A phenylalanine on a loop stands out in this site, which also takes in strands and helical turns dotted with acidic residues. The target is a PP2C family protein-serine/threonine phosphatase from Mucilaginibacter, possibly just one domain of it, and the binder is a nanobody. Nothing here is measured experimentally: structures and binding effects alike are computed predictions.

Target sequence: MEDDLTNIIDRLNQKVVSNTRGERFITLFIAKYNERTRKLNYINAGHNATILYSEGEAIPLKLGTTMIGAFEELPFLNEGEIDIEPGSLLVNYTDGLLDFEANGDKVWNEEGLMDFVLENGELPPDAFNQLLMDHLNVGIKGRPIDDITILTLRIF

Starting nanobody: QVQLQESGGGLVQAGGSLRLSCAASGRIRSGIYLGWFRQAPGKEREFVTAILWFESGANYADSVKGRFTISRDNAKNTAYLQMNSLKPEDTAVYYCAGGDDKDLNSAELYQYWGQGTQVTVSS

Structure prediction before any mutation:
């Protein structure tokens, strides 16, 4: 079984490049959690930074590489590694959350989302997601422009 | 905003060890990485290692893997570079650097730089 994240990403990039000739790309966040060591290893390939809430900090998991399929050889490839404390919350989201607009302007940016995570990261995932969506609804009324997907995970 | 000051450089015999420190003045935000670059006379500045401030793992240039270890002390706002099994080719000015781009290896993407500390490894 192949479990080396860098090898997985290299092989995926080669497949996408060969199938699209560099004209299409994908973004992704891939991670491996070892429950015994409590270490999370990850690669962010051009995706929004997954936010880790842990011990009162909100940490953007942004190390990795470019989007997959854009370059024949990836111009850089870095793997992140972080210790996961009990009760940590991972917040994954799509571009729709940051591109969410009100009155022609974006409602918030990554820094604002980081602040929201800091303030509310102790909530259970369902409550966190609901509060975040309520926050967006208060900011704009009846104007969804793009799909918004939020996936939160609590690690005990 | 963040000012970086290196210390710990000096002269050491091949096979020896040194520990460099990089003290940061000012708050290091989540998403900032600190790292080390080095520049030998007549050569371009090259990546040595970096770590995101709140992460446990680090990234290393191939030429230093297994010999150098980066670490941090958040309470002292300081990053360390432990350099073991030093070789004459490690002779360079070592710079502490901080940035927030996902490409750790490109010096032009780092926003904060120290003034450098000389490491000389004699044969």
């Amino acid at each position: 079984m192949e479990d080396d994240l860098t090898n997985i990403i290299d092989r995926l990039n080669q497949k996408v490049v060969s199938n699209t000739r560099g004209e299409r790309f994908i973004t992704l966040f891939i991670a491996k959690y070892n429950e015994r060591t409590r270490k999370l290893n990850y690669i962010n390939a051009g995706h929004n930074a997954t936010i880790l809430y842990s011990e009162g900090e909100a940490i953007p998991l942004k190390l990795g590489t470019t989007m997959i399929g854009a370059f024949e050889e990836l111009p850089f490839l870095n793997e992140g590694e972080i210790d996961i404390e009990p009760g940590s919350l991972l917040v994954n989201y799509t571009d729709g959350l940051l591109d969410f607009e009100a009155n022609g302007d974006k409602v918030w940016n990554e820094e604002g989302l980081m602040d929201f995570v800091l303030e509310n990261g102790e909530l259970p995932p369902d409550a966190f997601n609901q509060l975040l969506m309520d926050h967006l609804n208060v900011g704009i009324k009846g104007r969804p422009i793009d799909d918004i997907t939020i996936l939160t995970l609590r690690i005990f | 905003q963040v000012q970086l000051q290196e210390s710990g450089g000096g002269l050491v015999q091949a096979g020896g060890s040194l520990r460099l420190s990089c003290a940061a003045s000012g708050r290091i935000r989540s998403g900032i990485y600190l790292g080390w670059f080095r520049q030998a006379p007549g050569k371009e500045r090259e990546f040595v290692t970096a770590i995101l401030w709140f992460e446990s793992g680090a990234n290393y240039a191939d030429s230093v893997k297994g010999r150098f270890t980066i670490s941090r002390d958040n309470a002292k706002n300081t990053a360390y570079l432990q350099m073991n099994s030093l070789k004459p080719e490690d002779t360079a000015v070592y710079y502490c650097a901080g940035g927030d781009d996902k490409d750790l290896n490109s010096a032009e993407l780092y926003q904060y730089w120290g003034q450098g500390t000389q490491v000389t490894v004699s044969s």

Numbering runs sequentially along each chain, without an antibody scheme. At the start, the nanobody's CDR1 loop hydrogen-bonds to target Ala58 and Lys62. CDR2 lies against the target strands carrying Tyr42, Glu57, Ile59 and Glu81 to Asp83, while CDR3 covers target loop residues Leu63, Phe76 and Asn78. Every swap is made in the nanobody, and each candidate is compared with the running best.

## Candidate 1: positions 56, 102 and 105

With asparagine in place of Ser56, proline in place of Lys102 and tyrosine in place of Asn105, the nanobody is predicted to bind much more tightly. In CDR2, Asn56 keeps the backbone pairing with target Glu81 and a hydrogen bond to Asp83, adding packing and another bond to Glu81. In CDR3, Pro102 rests on target Phe76 as lysine did. Tyr105 lies against target Phe76 and Asn78 and hydrogen-bonds to the latter, which the old asparagine only grazed.

Elsewhere, a few backbone hydrogen bonds go, while binder Arg27 and Ser30 engage target Glu57 and binder Tyr33 meets target Leu63. No single swap can take the credit, and all three carry forward.

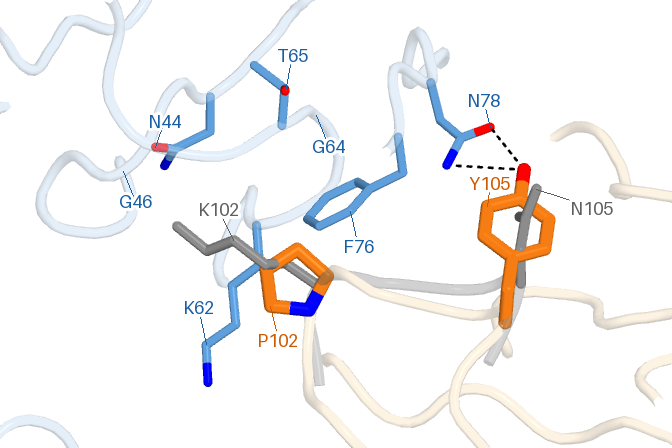
Proline in place of Lys102 and tyrosine in place of Asn105 near target Phe76 and Asn78, with old side chains gray, new ones orange and target residues blue. Here and below, any dashes link polar atoms that lie close in one sampled model; only those that persist from model to model count as bonds in the text.

## Candidate 2: position 103

Glycine in place of Asp103 is expected to hurt badly. This CDR3 aspartate leans on target Phe76, and without it the model finds no reliable binding arrangement. Glycine removes the side chain and frees the backbone, which may unsettle the loop. Asp103 stays.

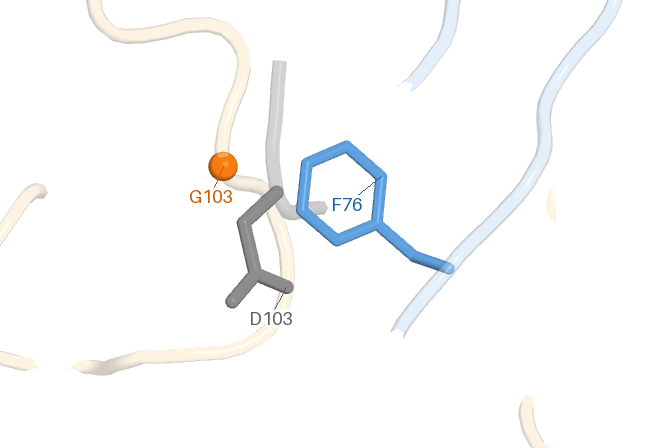
Glycine in place of Asp103, beside target Phe76.

## Candidate 3: position 54

Predicted affinity is lower with leucine in place of Phe54. Both side chains reach from CDR2 to target Glu57 and Ile59, so the contact partners alone do not explain the loss. A broad, flat ring may cover this strand better than a branched chain, and Phe54 is retained.

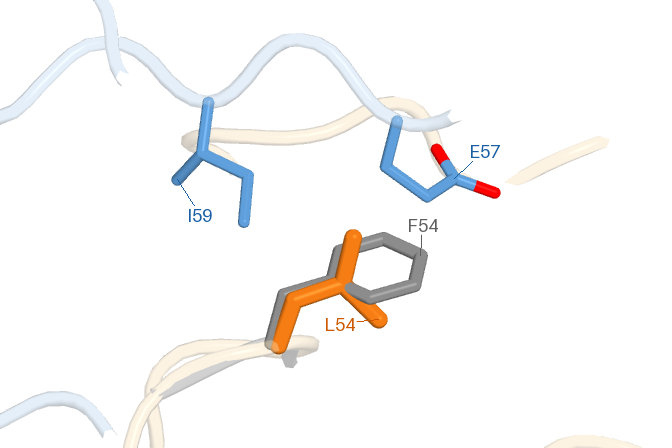
Leucine in place of Phe54, with target Glu57 and Ile59.

## Candidate 4: position 56

Aspartate in place of Asn56 has a strongly negative predicted effect. The backbone pairing with target Glu81 survives, and a salt bridge to target Lys39 appears. However, a neutral amide that hydrogen-bonded to target Glu81 and Asp83 becomes a negative charge close to both. Repulsion probably outweighs the new bridge, and the swap is dropped.

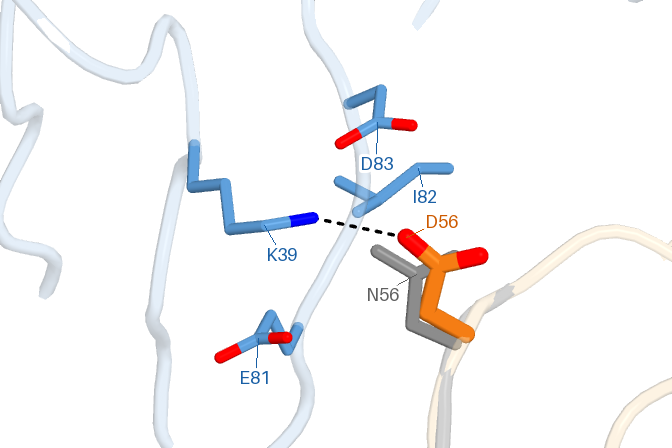
Aspartate in place of Asn56, among target Lys39, Glu81 and Asp83.

## Candidate 5: position 30

Glycine in place of Ser30 is expected to help. The CDR1 serine hydrogen-bonded to target Glu57 and Ala58 and touched Ile59, whereas glycine simply bonds to Glu57 through its backbone. Binder Glu55 now reaches target Ile59, and binder Tyr33 leaves target Leu63. Glycine may let the loop settle more comfortably against the strand. This becomes the running best.

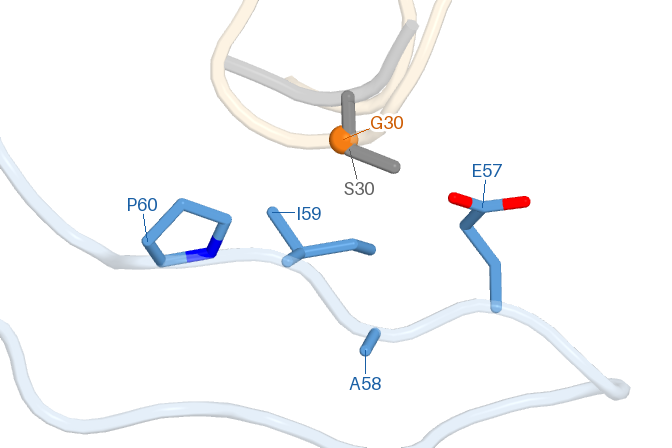
Glycine in place of Ser30, along target Glu57 to Pro60.

## Candidate 6: position 104

With threonine in place of Leu104, the nanobody is predicted to bind more weakly. Leucine makes a hydrophobic contact with target Leu63, while the shorter, more polar threonine finds no lasting partner. Other links in the running best also go: binder Arg29 to target Glu111, binder Asn59 to target Asn78, and binder Asp100 to target Lys62. Leu104 may help seat CDR3, and it stays.

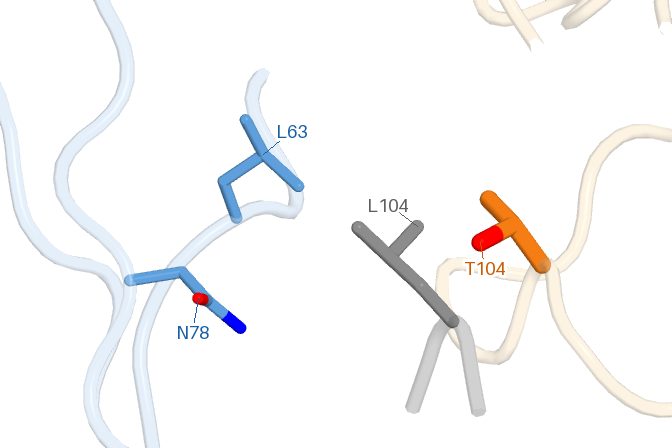
Threonine in place of Leu104, near target Leu63 and Asn78.

## Candidate 7: position 30

Glutamine in place of Gly30 leaves predicted affinity far lower. It still hydrogen-bonds to target Glu57 and adds contact with Ala58 and Pro60. But binder Arg27 loses its salt bridge to target Glu57, and binder Phe54 comes off that strand. The longer side chain seems to gain its contacts at the expense of more useful ones, so Gly30 remains.

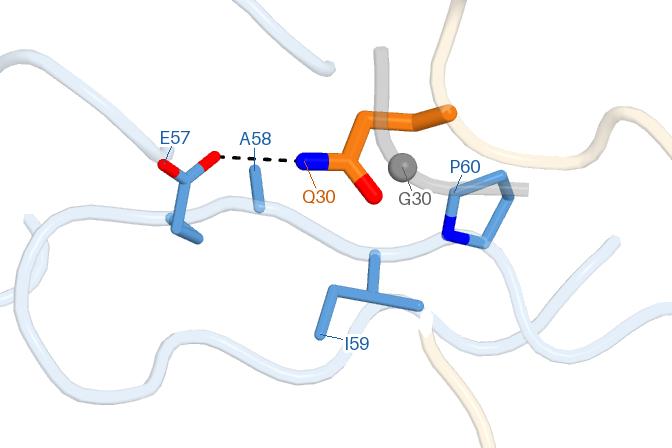
Glutamine in place of Gly30, along target Glu57 to Pro60.

## Candidate 8: positions 29, 31 and 103

Leucine in place of Arg29, threonine in place of Gly31 and glutamine in place of Asp103 are together expected to hurt greatly. In CDR1, position 29 trades salt bridges with target Glu111 and Asp115 for nonpolar contact with Ala58, Met114 and Leu118. Thr31 loses glycine's faint touch on target Ile59 and Pro60, while Gln103 still meets target Phe76. Binder Arg27 also switches from target Glu57 to Asp115. Disturbed charge pairing is a plausible cause, though the swaps cannot be separated. None is kept.

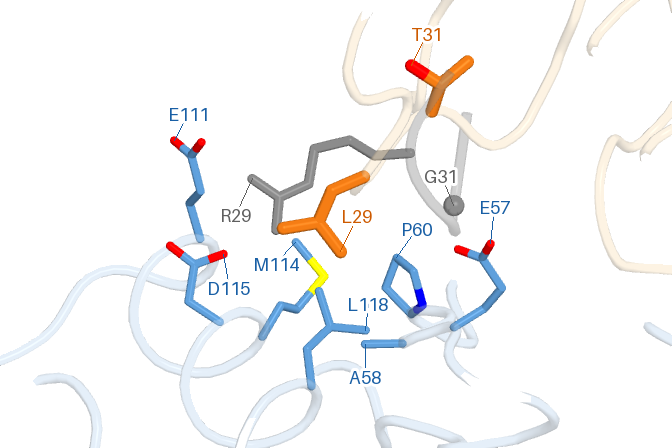
Leucine in place of Arg29 and threonine in place of Gly31, with target Ala58, Pro60, Glu111, Met114, Asp115 and Leu118.

## Candidate 9: position 103

For leucine in place of Asp103, the predicted effect is negative. A hydrophobic residue might seem a natural partner for target Phe76, yet leucine fails to hold aspartate's contact. Binder Pro102 leaves that ring too, and the links to target Lys62 and Asn78 from binder Asp100 and Asn59 break. This suggests a change in loop shape, and the swap is set aside.

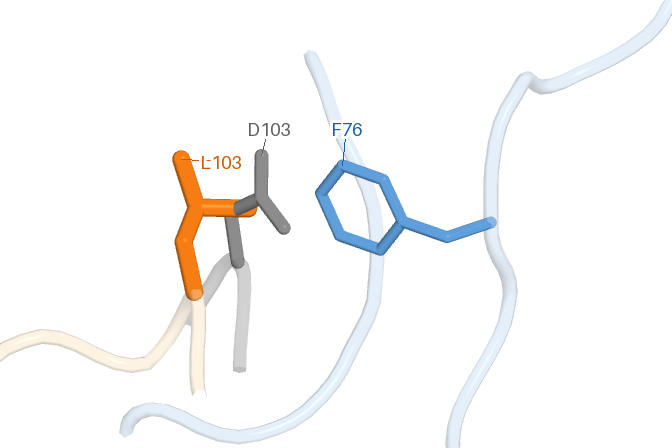
Leucine in place of Asp103, with target Phe76.

## Candidate 10: position 103

Asparagine in place of Asp103 leaves predicted affinity about the same. Similar in shape but uncharged, it rests on target Phe76 just as aspartate does. A short polar side chain therefore seems to matter more here than the charge. The running best keeps Asp103.

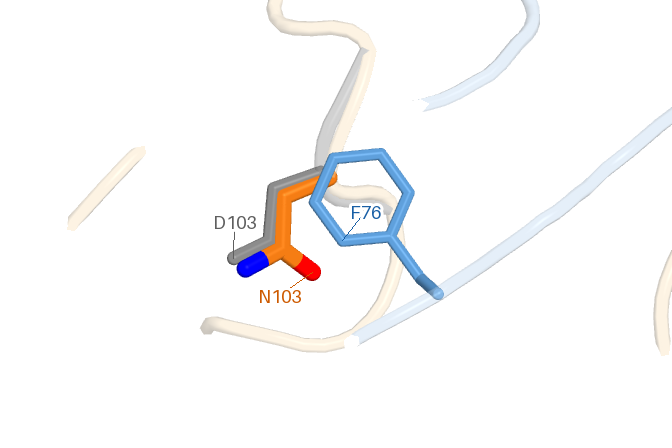
Asparagine in place of Asp103, next to target Phe76.

## Candidate 11: positions 29, 56 and 105

A candidate with serine in place of Arg29, serine in place of Asn56 and phenylalanine in place of Tyr105 is predicted to bind far more weakly. Ser29 gives up the salt bridges to target Glu111 and Asp115. Ser56 still bonds to target Glu81 but loses the packing there and the bond to Asp83. Phe105 stays on target Phe76 but lacks a hydroxyl and no longer bonds to Asn78. Each swap removes polar contacts, so any could contribute, and all are discarded.

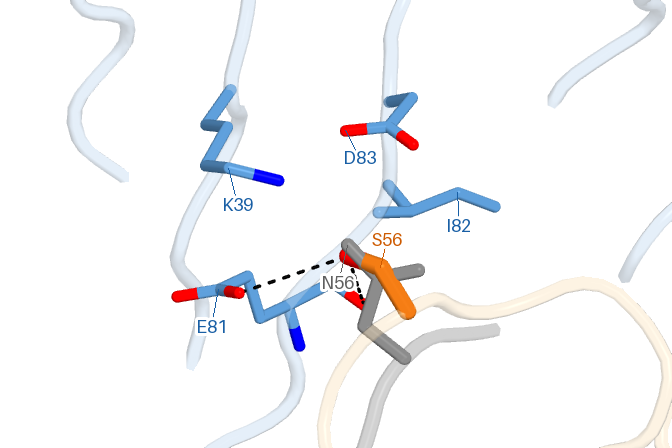
Serine in place of Asn56, near target Lys39, Glu81 and Asp83.

## Candidate 12: position 100

The predicted effect of glutamate in place of Asp100 is roughly neutral. Either acid forms a salt bridge from CDR3 to target Lys62, whose flexible side chain can probably accommodate the extra length. Asp100 stays.

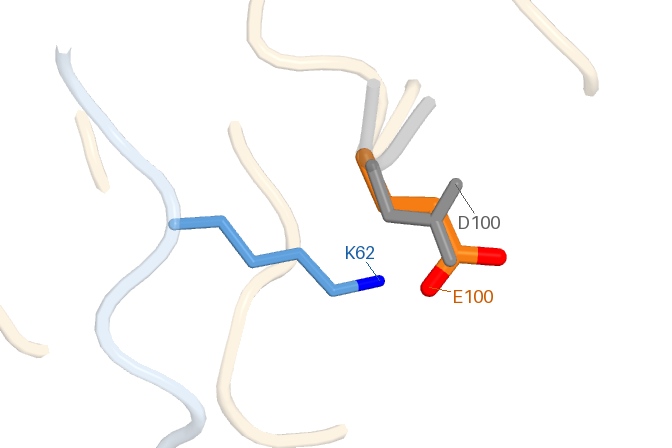
Glutamate in place of Asp100, with target Lys62.

## Candidate 13: positions 54, 104 and 106

Serine in place of Phe54, valine in place of Leu104 and alanine in place of Ser106 give much lower predicted affinity. The nanobody cannot be placed with confidence, so its new contacts are unknown. Ser106 had no stable partner, making the shrinkage of the side chains on target Ile59 and Leu63 the likelier cause, though this is not isolated. The running best is unchanged.

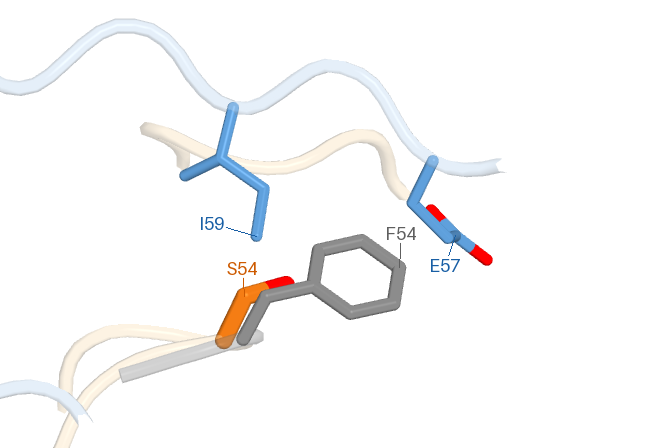
Serine in place of Phe54, with target Glu57 and Ile59.

## Candidate 14: position 56

Tyrosine in place of Asn56 is expected to hurt. It keeps the backbone pairing with target Glu81, lies against Glu81 and Asp83, and hydrogen-bonds to Lys39 and Asp83. Asparagine's additional bond to Glu81 is lost. These contacts do not clearly explain the result, although the ring may fit less easily than a compact amide. Asn56 is retained.

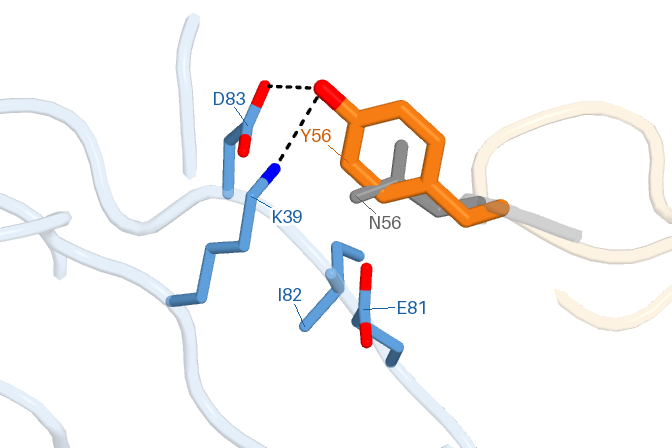
Tyrosine in place of Asn56, among target Lys39, Glu81 and Asp83.

## Candidate 15: position 52

With proline in place of Leu52, predicted affinity is higher. Leucine only brushed target Leu63 and proline makes no persistent contact, so direct interactions do not account for the gain. Proline restricts the backbone and may hold CDR2 in a shape suited to the target strands. The swap joins the running best.

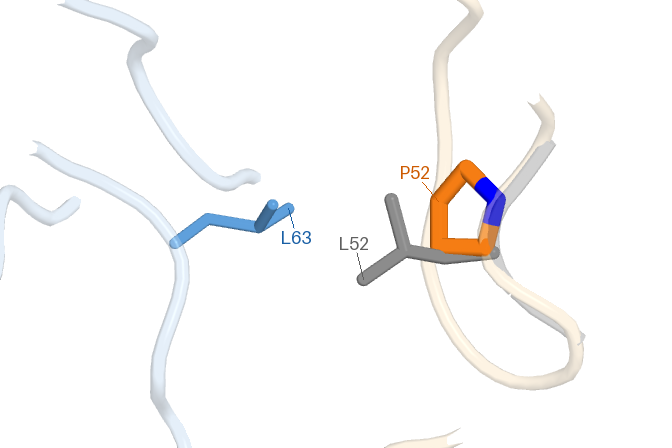
Proline in place of Leu52, with target Leu63.

## Candidate 16: positions 54, 104 and 105

Combining aspartate in place of Phe54, phenylalanine in place of Leu104 and histidine in place of Tyr105 has a large negative predicted effect. No dependable model of the complex emerges. Judging from the old contacts, aspartate could repel target Glu57, phenylalanine could crowd Leu63, and histidine could fit Phe76 and Asn78 less well. None carries forward.

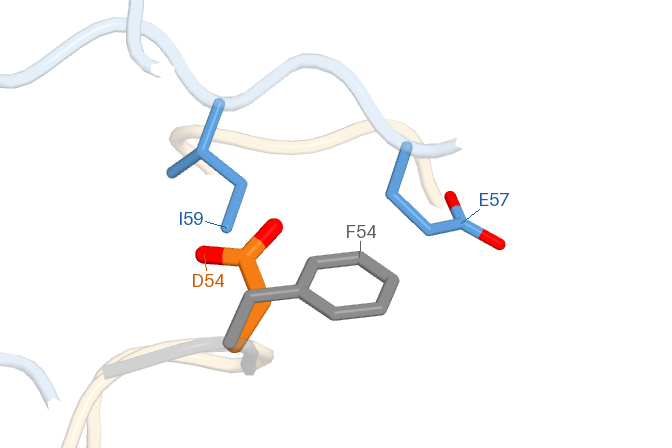
Aspartate in place of Phe54, with target Glu57 and Ile59.

## Candidate 17: positions 29, 54 and 104

With valine in place of Arg29, tryptophan in place of Phe54 and lysine in place of Leu104, the nanobody is predicted to bind much more weakly. Its position on the target is again uncertain. Valine cannot make arginine's salt bridge to target Glu111, tryptophan may be too large over Ile59, and lysine would bring charge to the hydrophobic Leu63. Their separate effects are unknown, and the running best stands.

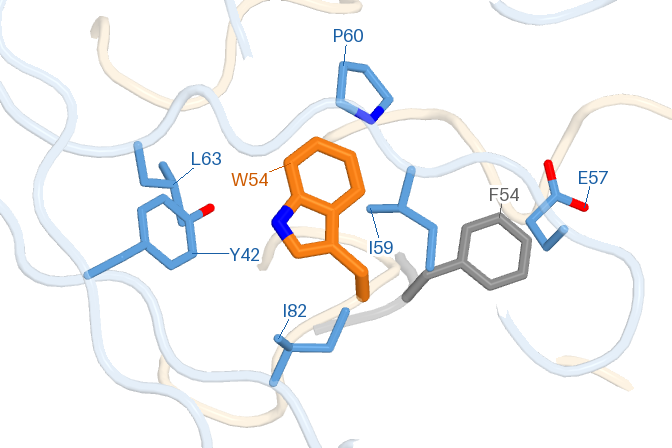
Tryptophan in place of Phe54, with the variant laid onto the earlier design's pose near target Tyr42, Glu57 and Ile59.

## What the predictions favor

The overall best is candidate 15, predicted to bind far more tightly than the start, with a confidently modelled interface. It carries Gly30, Pro52, Asn56, Pro102 and Tyr105.

Final nanobody: QVQLQESGGGLVQAGGSLRLSCAASGRIRGGIYLGWFRQAPGKEREFVTAIPWFENGANYADSVKGRFTISRDNAKNTAYLQMNSLKPEDTAVYYCAGGDDPDLYSAELYQYWGQGTQVTVSS

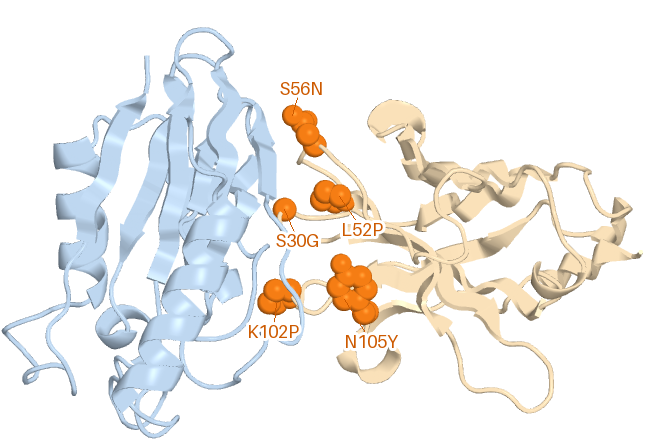
The whole final complex, with the target pale blue, the binder pale orange and side chains that differ from the start as orange spheres.

Over the target's loops, the predictions favor a CDR3 that gathers Pro102, a short polar residue at 103 and Tyr105 around target Phe76, although the proline and tyrosine are never tested alone. Binder Leu104 supplies a hydrophobic partner for target Leu63, and either acid at binder position 100 pairs with target Lys62.

Along the strands, they favor binder Phe54 over target Glu57 and Ile59, and a compact, neutral hydrogen-bonding residue, Asn56, beside target Glu81 and Asp83. Binder Glu55, never varied, bonds to target Tyr42, while binder Arg27 and Arg29 complement target Glu57 and Glu111. Glycine at binder position 30 and proline at 52 appear to help through loop shape.

The predictions argue against giving the binder negative charge or a large ring at 56, a long side chain at 30, leucine at 54, glycine or leucine at 103, or a small polar residue at 104. New contacts at one position are no assurance of higher predicted affinity, especially when neighboring residues lose theirs.